Interviewer: The target is the peptidase M17 leucyl aminopeptidase N-terminal domain-containing protein from Sphingomonadaceae.

Target sequence: MLMNEVGSAFGVSVDVAAWDAAGAEVELSCAGVFSREAGSAPLAGGLAHLDAVLSGRLTELRRDGVFTGRTGECLLVPTPPGGVHADALLLVGLGDPDGWSTERLRRAMRAATEIALATGAKSAAFAPGMLDSGITPEGTTGAPASLVAGLTDALRARSRLIDLGLAEPAMLQRWVFDVGAARLSAATQQFGDQLIRQAD

Starting nanobody, numbered sequentially along the chain: QVQLQESGGGLVQPGGSLRLSCIASGRTSGLSFMGWFRQVPGKERTFVSGIDLKTDYTYYVNSVKGRFTISRDRAKNTVYLQMNSLKPEDTAVYYCAALDPKSRKDYWGQGTQVTVSS

This is the structural model for those sequences.
């Protein structure tokens, strides 16, 4: 299967999909982007695809300091070019790859989810981007847990704000994790397990 | 409502070449991705190569990079996999796959056998 529903959280359905940030068919596509690539690695995979569609403007935005990639930094691109399948693109900072751990994903994911909620998106996707920026497979240990926790942090906070009369009901109905075709089978199980474990 | 038909498999010696084709028919306008997976008996299907149907951006697993080339003919709704410098470990059944993200459906062909042996 190239797209799998793996559970739900706070009334939001959660999928994993064999696509990337450029190819995600959602209203808001979110991409995790480091401040620089790890070691001497070039951008690869889905982030390389995204920057090609942007005609090098992801690299340019980092060079110009408009988007530095600091942990939790967000830049909304409301009118991406047609090669981005989504209606809008969000760049989400993962920080400096030196000393990387997946715990930063929780903060980045929470930030992305809060923006999806605030913009009224009905569907959103997140591409973690770690392997695309030269993080080794070992450096991705615990990523599904951190991503699910970040999603649920934001949804739980929004649910409480709604209960207290401080926010409107959310429009968000679907969240997709972009895992690429090569990792889809493992990701289906890993994200599904984390949704169950964290559902208390 | 999408059918995929592979062709081009066969027996080839190490170092040889094959070109696989996958023709998509039916309601193909909603497809966002087409690609190739392969399966050795007793193992799960694994990704080989793919193409984004909107941008023509191409993807390869590391073990085939530089040896395999994916391309497409938009007018014929056909995706090709040019397989050069074939090795015995490339022996597998090769499946074409396509994704329709709106229906959350993926489509698979019946597979074509590629055998690389002396």
């Amino acid at each position: 299967m190239l797209m799998n529903e793996v559970g739900s959280a706070f009334g939001v359905s959660v999928d994993v999909a064999a696509w990337d940030a450029a190819g995600a068919e959602v209203e808001l596509s979110c991409a995790g982007v480091f401040s620089r690539e790890a070691g001497s690695a070039p951008l690869a995979g889905g982030l390389a695809h995204l920057d090609a569609v942007l005609s090098g403007r992801l690299t340019e935005l980092r060079r110009d300091g408009v988007f530095t990639g600091r942990t939790g930094e967000c830049l909304l691109v409301p009118t991406p070019p047609g090669g981005v399948h989504a209606d809008a693109l969000l760049l989400v900072g993962l920080g400096d790859p030196d000393g990387w751990s997946t715990e930063r994903l929780r903060r980045a994911m929470r930030a992305a989810t809060e923006i999806a909620l605030a913009t009224g998106a009905k569907s959103a996707a997140f591409a973690p981007g770690m392997l695309d920026s030269g993080i080794t497979p070992e450096g991705t240990t615990g990523a599904p847990a951190s991503l699910v926790a970040g999603l649920t942090d934001a949804l739980r906070a929004r649910s409480r704000l709604i209960d207290l009369g401080l926010a409107e009901p959310a429009m968000l109905q679907r969240w997709v994790f972009d895992v690429g075709a090569a990792r889809l089978s493992a990701a289906t199980q890993q994200f599904g397990d984390q949704l169950i474990r964290q559902a208390d | 409502q999408v059918q995929l038909q592979e062709s081009g498999g066969g027996l080839v010696q190490p170092g040889g070449s094959l070109r696989l084709s996958c023709i998509a028919s039916g309601r193909t306008s909603g497809l966002s991705f087409m690609g190739w997976f392969r399966q050795v008996p007793g193992k799960e299907r694994t990704f080989v190569s793919g193409i984004d149907l909107k941008t023509d951006y191409t993807y390869y697993v590391n073990s085939v990079k530089g040896r395999f080339t994916i391309s497409r003919d938009r007018a014929k709704n056909t995706v090709y996999l040019q397989m050069n410098s074939l090795k015995p470990e490339d022996t597998a059944v090769y499946y074409c796959a396509a994704l329709d993200p709106k229906s959350r459906k993926d489509y698979w062909g019946q597979g074509t056998q590629v055998t690389v042996s002396s």

All structures and binding effects here are computed predictions, not measurements. What do the nanobody replacements K54->H and L99->V do in the first round?

Designer: Together they are computed to be strongly unfavorable. K54 in CDR2 hydrogen-bonds to the target's G82 backbone and rests against its H85, while L99 in CDR3 touches target L2 and M3. The variant has no reliable pose, so the loss stays unexplained, and the starting design remains the incumbent.

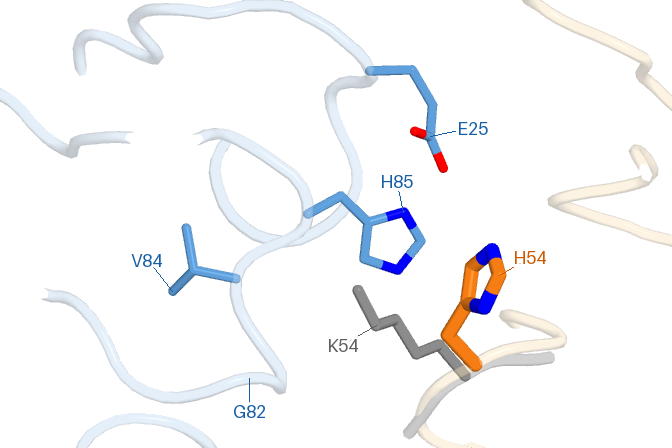
K54->H near target G82 and H85, with the old side chain gray, the new one orange and target residues blue. Each close-up shows one of several predicted models, with close polar atoms joined by dashes; only those that persist from model to model count as bonds in the text.

Interviewer: What about D52->Y with R104->N?

Designer: That pair is computed to be unfavorable. D52 in CDR2 touches target H49 and hydrogen-bonds to H85; R104 in CDR3 forms salt bridges with target E5 and D15. Asparagine cannot form salt bridges, which may matter, but no dependable pose emerges and the replacements cannot be judged separately.

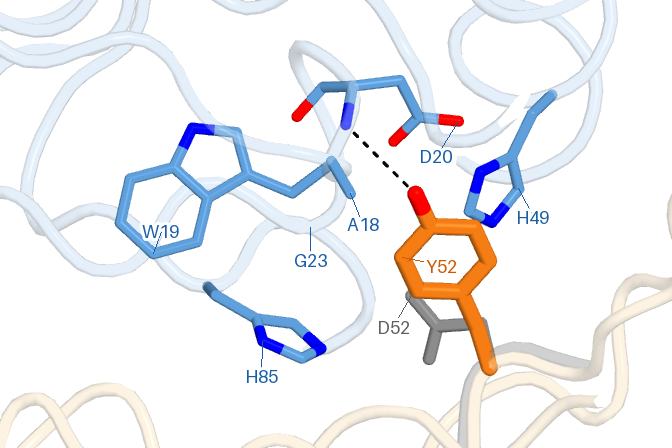
D52->Y near target W19, D20, H49 and H85.

Interviewer: And Y57->F in CDR2?

Designer: The computed effect is neutral, so the incumbent stays. Either ring lies against target A48 and H49, suggesting that the hydroxyl is dispensable here. The binder's Y59 stops packing against H49, at no evident cost.

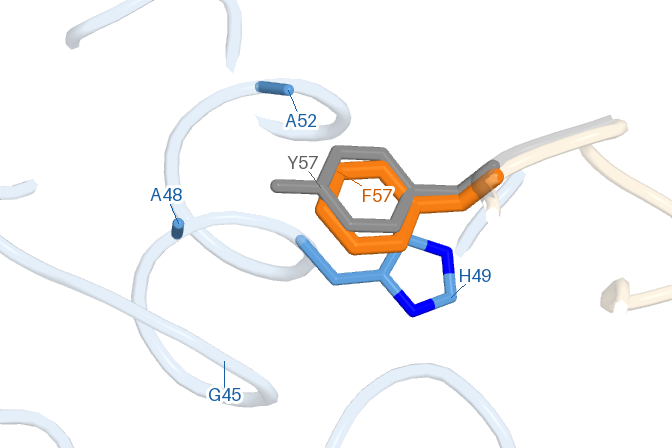
Y57->F beside target A48 and H49.

Interviewer: How does D106->N fare in CDR3?

Designer: It too is computed to be neutral and is left behind. Aspartate touches target M1 and L2 and hydrogen-bonds to the L2 backbone. Asparagine still touches L2 and bonds to the M3 backbone instead, so a similarly sized polar group seems to serve without the charge.

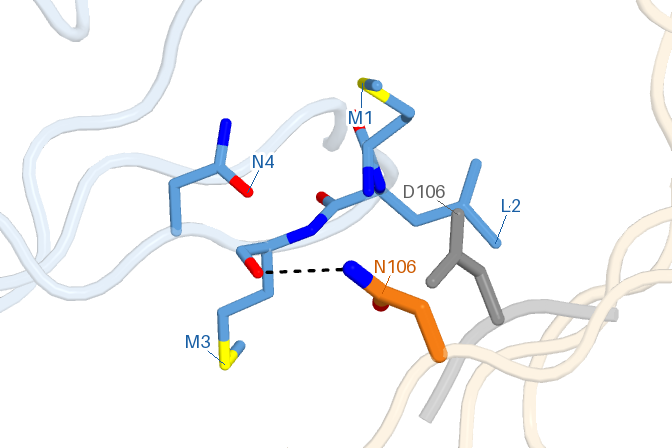
D106->N beside target M1, L2 and M3.

Interviewer: What happens with G30->N and S32->N in CDR1?

Designer: Little changes in the prediction, and neither is kept. Position 30 has no stable target contact either way. S32 only grazes target E25 and H85, whereas N32 hydrogen-bonds to the target's G23 backbone, without a net gain for the pair.

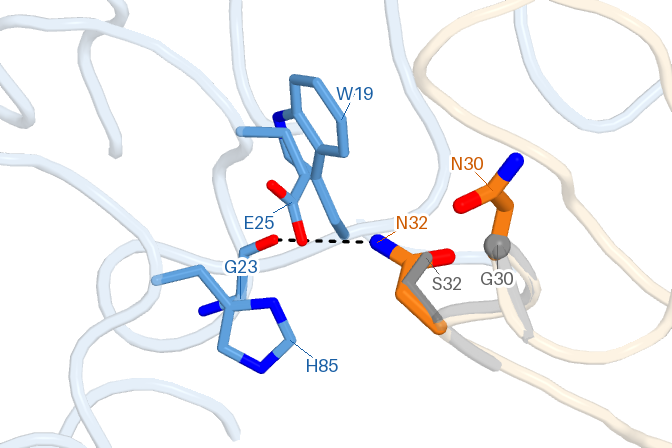
S32->N and G30->N, shown with target G23, E25 and H85.

Interviewer: What does D106->A do?

Designer: Alanine is computed to be unfavorable. Its methyl group cannot hydrogen-bond to the target backbone as aspartate and asparagine do. That is a plausible cause, although the variant's pose is too uncertain to confirm it.

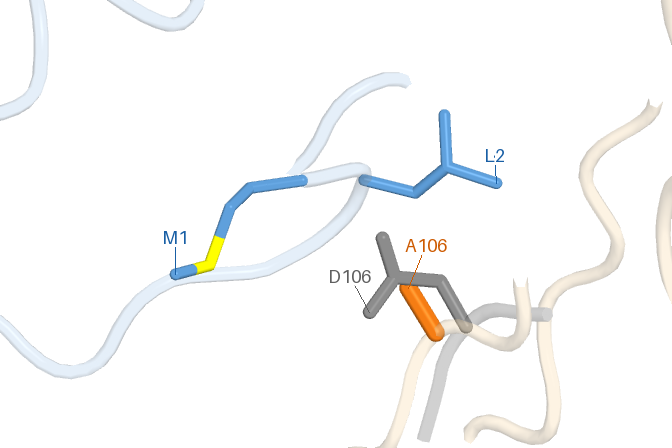
D106->A near target M1 and L2.

Interviewer: And D52->E?

Designer: The prediction is strongly unfavorable, with no trustworthy pose. Glutamate keeps the charge but extends it by a methylene. It might fit poorly by target H49 and H85, or bring the charge too near target D20.

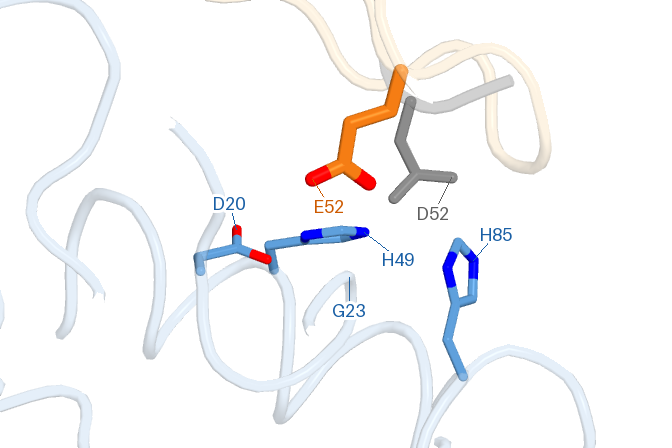
D52->E near target D20, H49 and H85.

Interviewer: Suppose D52->F comes with Y57->F?

Designer: They are computed to be neutral together, and the incumbent holds. F52 gives up the hydrogen bond to target H85 but lies against W19, D20, G23 and H49, while F57 keeps the old ring contacts. The binder's Y59 shifts from target H49 toward G45 and G46. New packing may offset the lost bond, so bulk alone seems unlikely to explain glutamate's result.

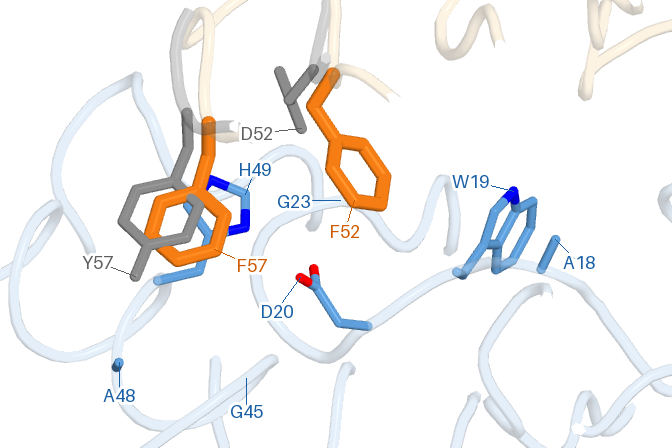
D52->F and Y57->F among target W19, D20, G23, A48 and H49.

Interviewer: What comes of P101->G in CDR3?

Designer: It is computed to be favorable and becomes the incumbent. Proline presses against target W19 and E25, whereas glycine only brushes them, so the contacts do not explain the gain. Removing proline's ring may let the loop settle more comfortably.

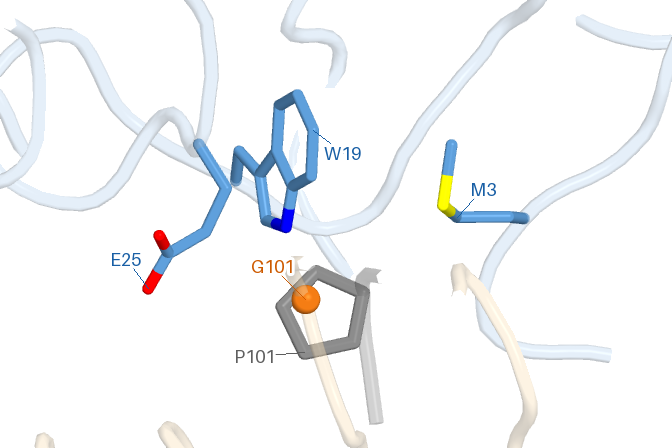
P101->G beside target W19 and E25.

Interviewer: On that background, how is K54->Q?

Designer: Unfavorable, by the computation. In this incumbent, lysine lies against target G82 and H85. Glutamine hydrogen-bonds to H85 and the G82 backbone, yet fares worse. Lysine's charge or reach may matter, but the contacts leave that open.

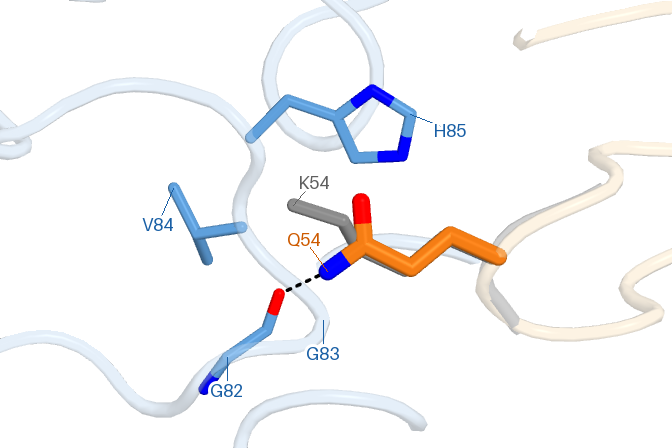
K54->Q beside target G82 and H85.

Interviewer: And S32->L?

Designer: Leucine is computed to be unfavorable. Serine now rests against target E25; leucine also reaches W19, while the binder's L99 loses contact with target M3. A bulky, nonpolar group beside that carboxylate may fit poorly and disturb CDR3.

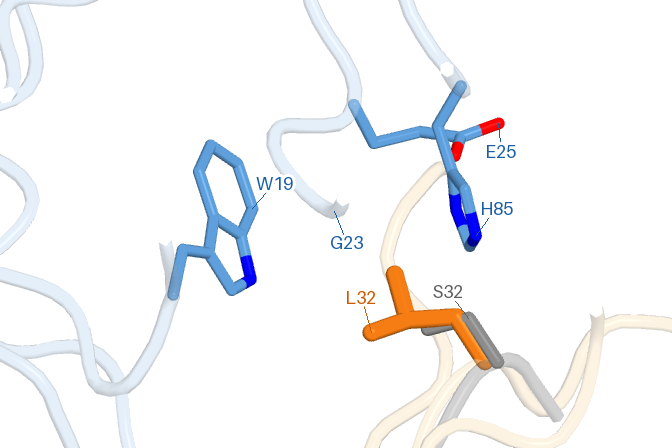
S32->L beside target W19 and E25.

Interviewer: What is the effect of K102->R in CDR3?

Designer: This replacement is computed to be favorable, and it joins G101 in the incumbent. Lysine scarcely meets target E25, whereas R102 hydrogen-bonds to it through the binder's backbone. Both are positive, so the gain may reflect a better-seated loop.

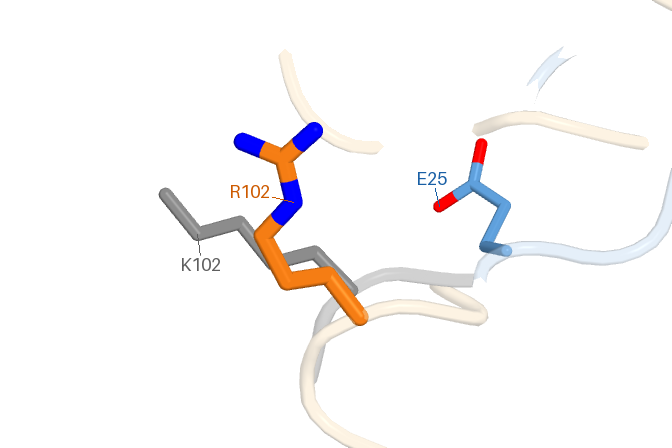
K102->R beside target E25.

Interviewer: How about D106->I?

Designer: A strongly unfavorable effect is computed, and no convincing pose is found. Like alanine, isoleucine lacks a polar group to replace aspartate's bond to the target's L2 backbone. Its branched bulk may also crowd the site.

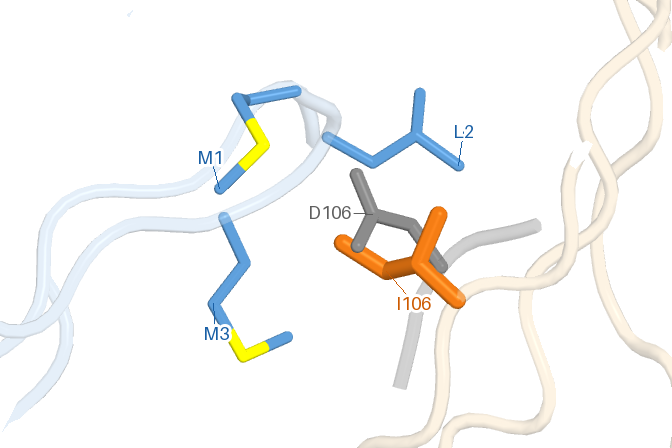
D106->I near target M1, L2 and M3.

Interviewer: What if S32->N is paired with D106->E?

Designer: The combination is computed to be strongly unfavorable. N32 touches target E25 as serine does. E106 keeps aspartate's contacts and adds a bond to the target's M3 backbone, but the binder's framework W108 loses touch with target L2. Since N32 is tolerated in an earlier pairing, glutamate's extra length is suspect, though this round does not isolate it.

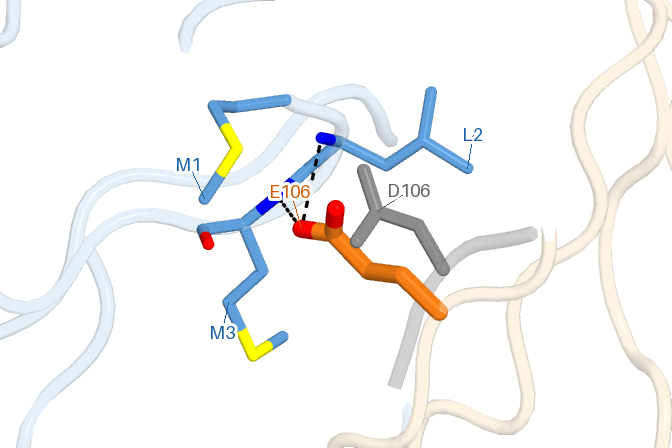
D106->E beside target M1, L2 and M3.

Interviewer: And R104->N alone?

Designer: By itself it is computed to be strongly unfavorable. Here arginine touches target M3 and R174 and forms a salt bridge with D15. Asparagine keeps M3 and hydrogen-bonds to R174, but the bridge goes, as does the contact between binder W108 and target L2. The salt bridge apparently outweighs any repulsion between the arginines.

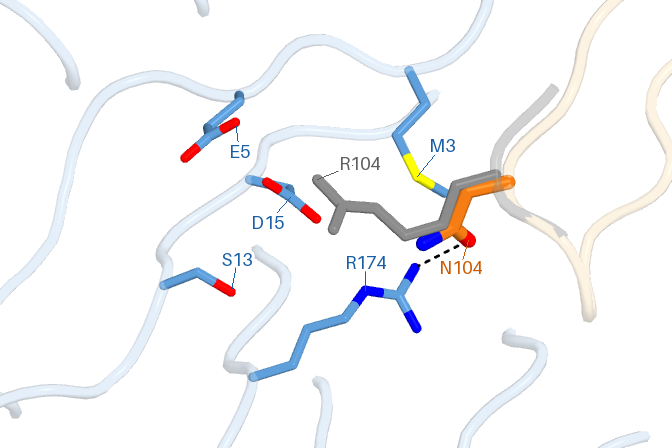
R104->N among target M3, E5, D15 and R174.

Interviewer: What about S32->G with Y59->I?

Designer: Together they are computed to be favorable, and both enter the incumbent. G32 only skims target E25 and H85. I59 in CDR2 gives up tyrosine's hydrogen bonds to target D20 and H49 and makes no lasting contact.

Elsewhere, binder D52 gains packing against target H85, binder Y57 bonds to the target's G45 backbone, and the binder's G101 backbone bonds to target E25, although binder K54 loses a bond to the target's G82 backbone. The loops may be reseating, but neither replacement can take sole credit.

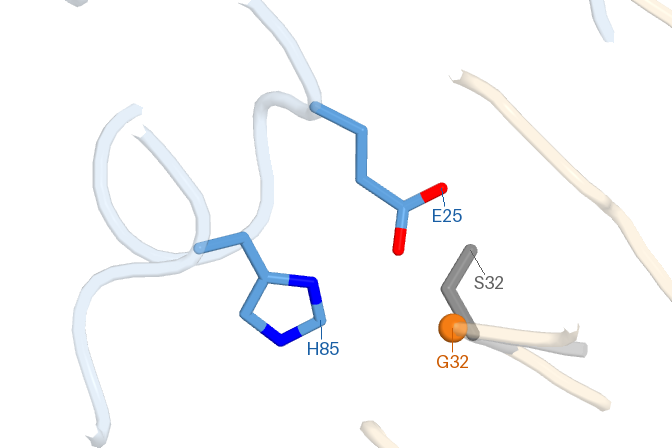
S32->G near target E25 and H85.

Interviewer: Which design is best overall?

Designer: The one carrying S32->G, Y59->I, P101->G and K102->R. It is computed to be far more favorable than the start, with a confidently predicted interface.

Its sequence is: QVQLQESGGGLVQPGGSLRLSCIASGRTSGLGFMGWFRQVPGKERTFVSGIDLKTDYTIYVNSVKGRFTISRDRAKNTVYLQMNSLKPEDTAVYYCAALDGRSRKDYWGQGTQVTVSS

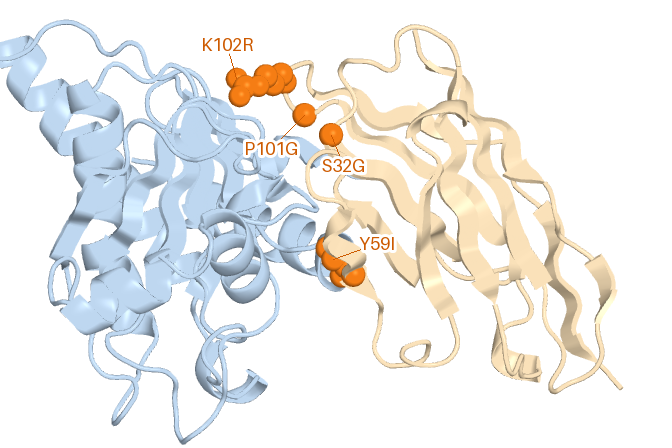
The whole final complex, with the target pale blue, the binder pale orange and side chains that differ from the start as orange spheres.

Interviewer: What does this target want from a binder?

Designer: The predictions favor nonpolar cover for target L2, supplied by binder F33, F37, A97 and L99, with a short polar side chain at binder position 106, aspartate or asparagine, bonding to the nearby target backbone. They favor binder R104 facing target E5 and D15. They also favor binder G101 and R102 beside target E25; in the final model, R102 forms a salt bridge with target D87.

Around target H49 and H85, the modelled interface rests on binder D52, K54, T55 and an aromatic ring at 57, with phenylalanine tolerated at 52 when paired with F57. Binder G32 and I59 are favored as a pair. In the framework, F47 covers target A181 and A182 and E44 bonds to S185, though no round tests them.

On the binder, the predictions argue against alanine or isoleucine at 106, asparagine at 104, glutamate at 52, glutamine at 54 and leucine at 32. An added hydrogen bond alone does not assure better predicted binding.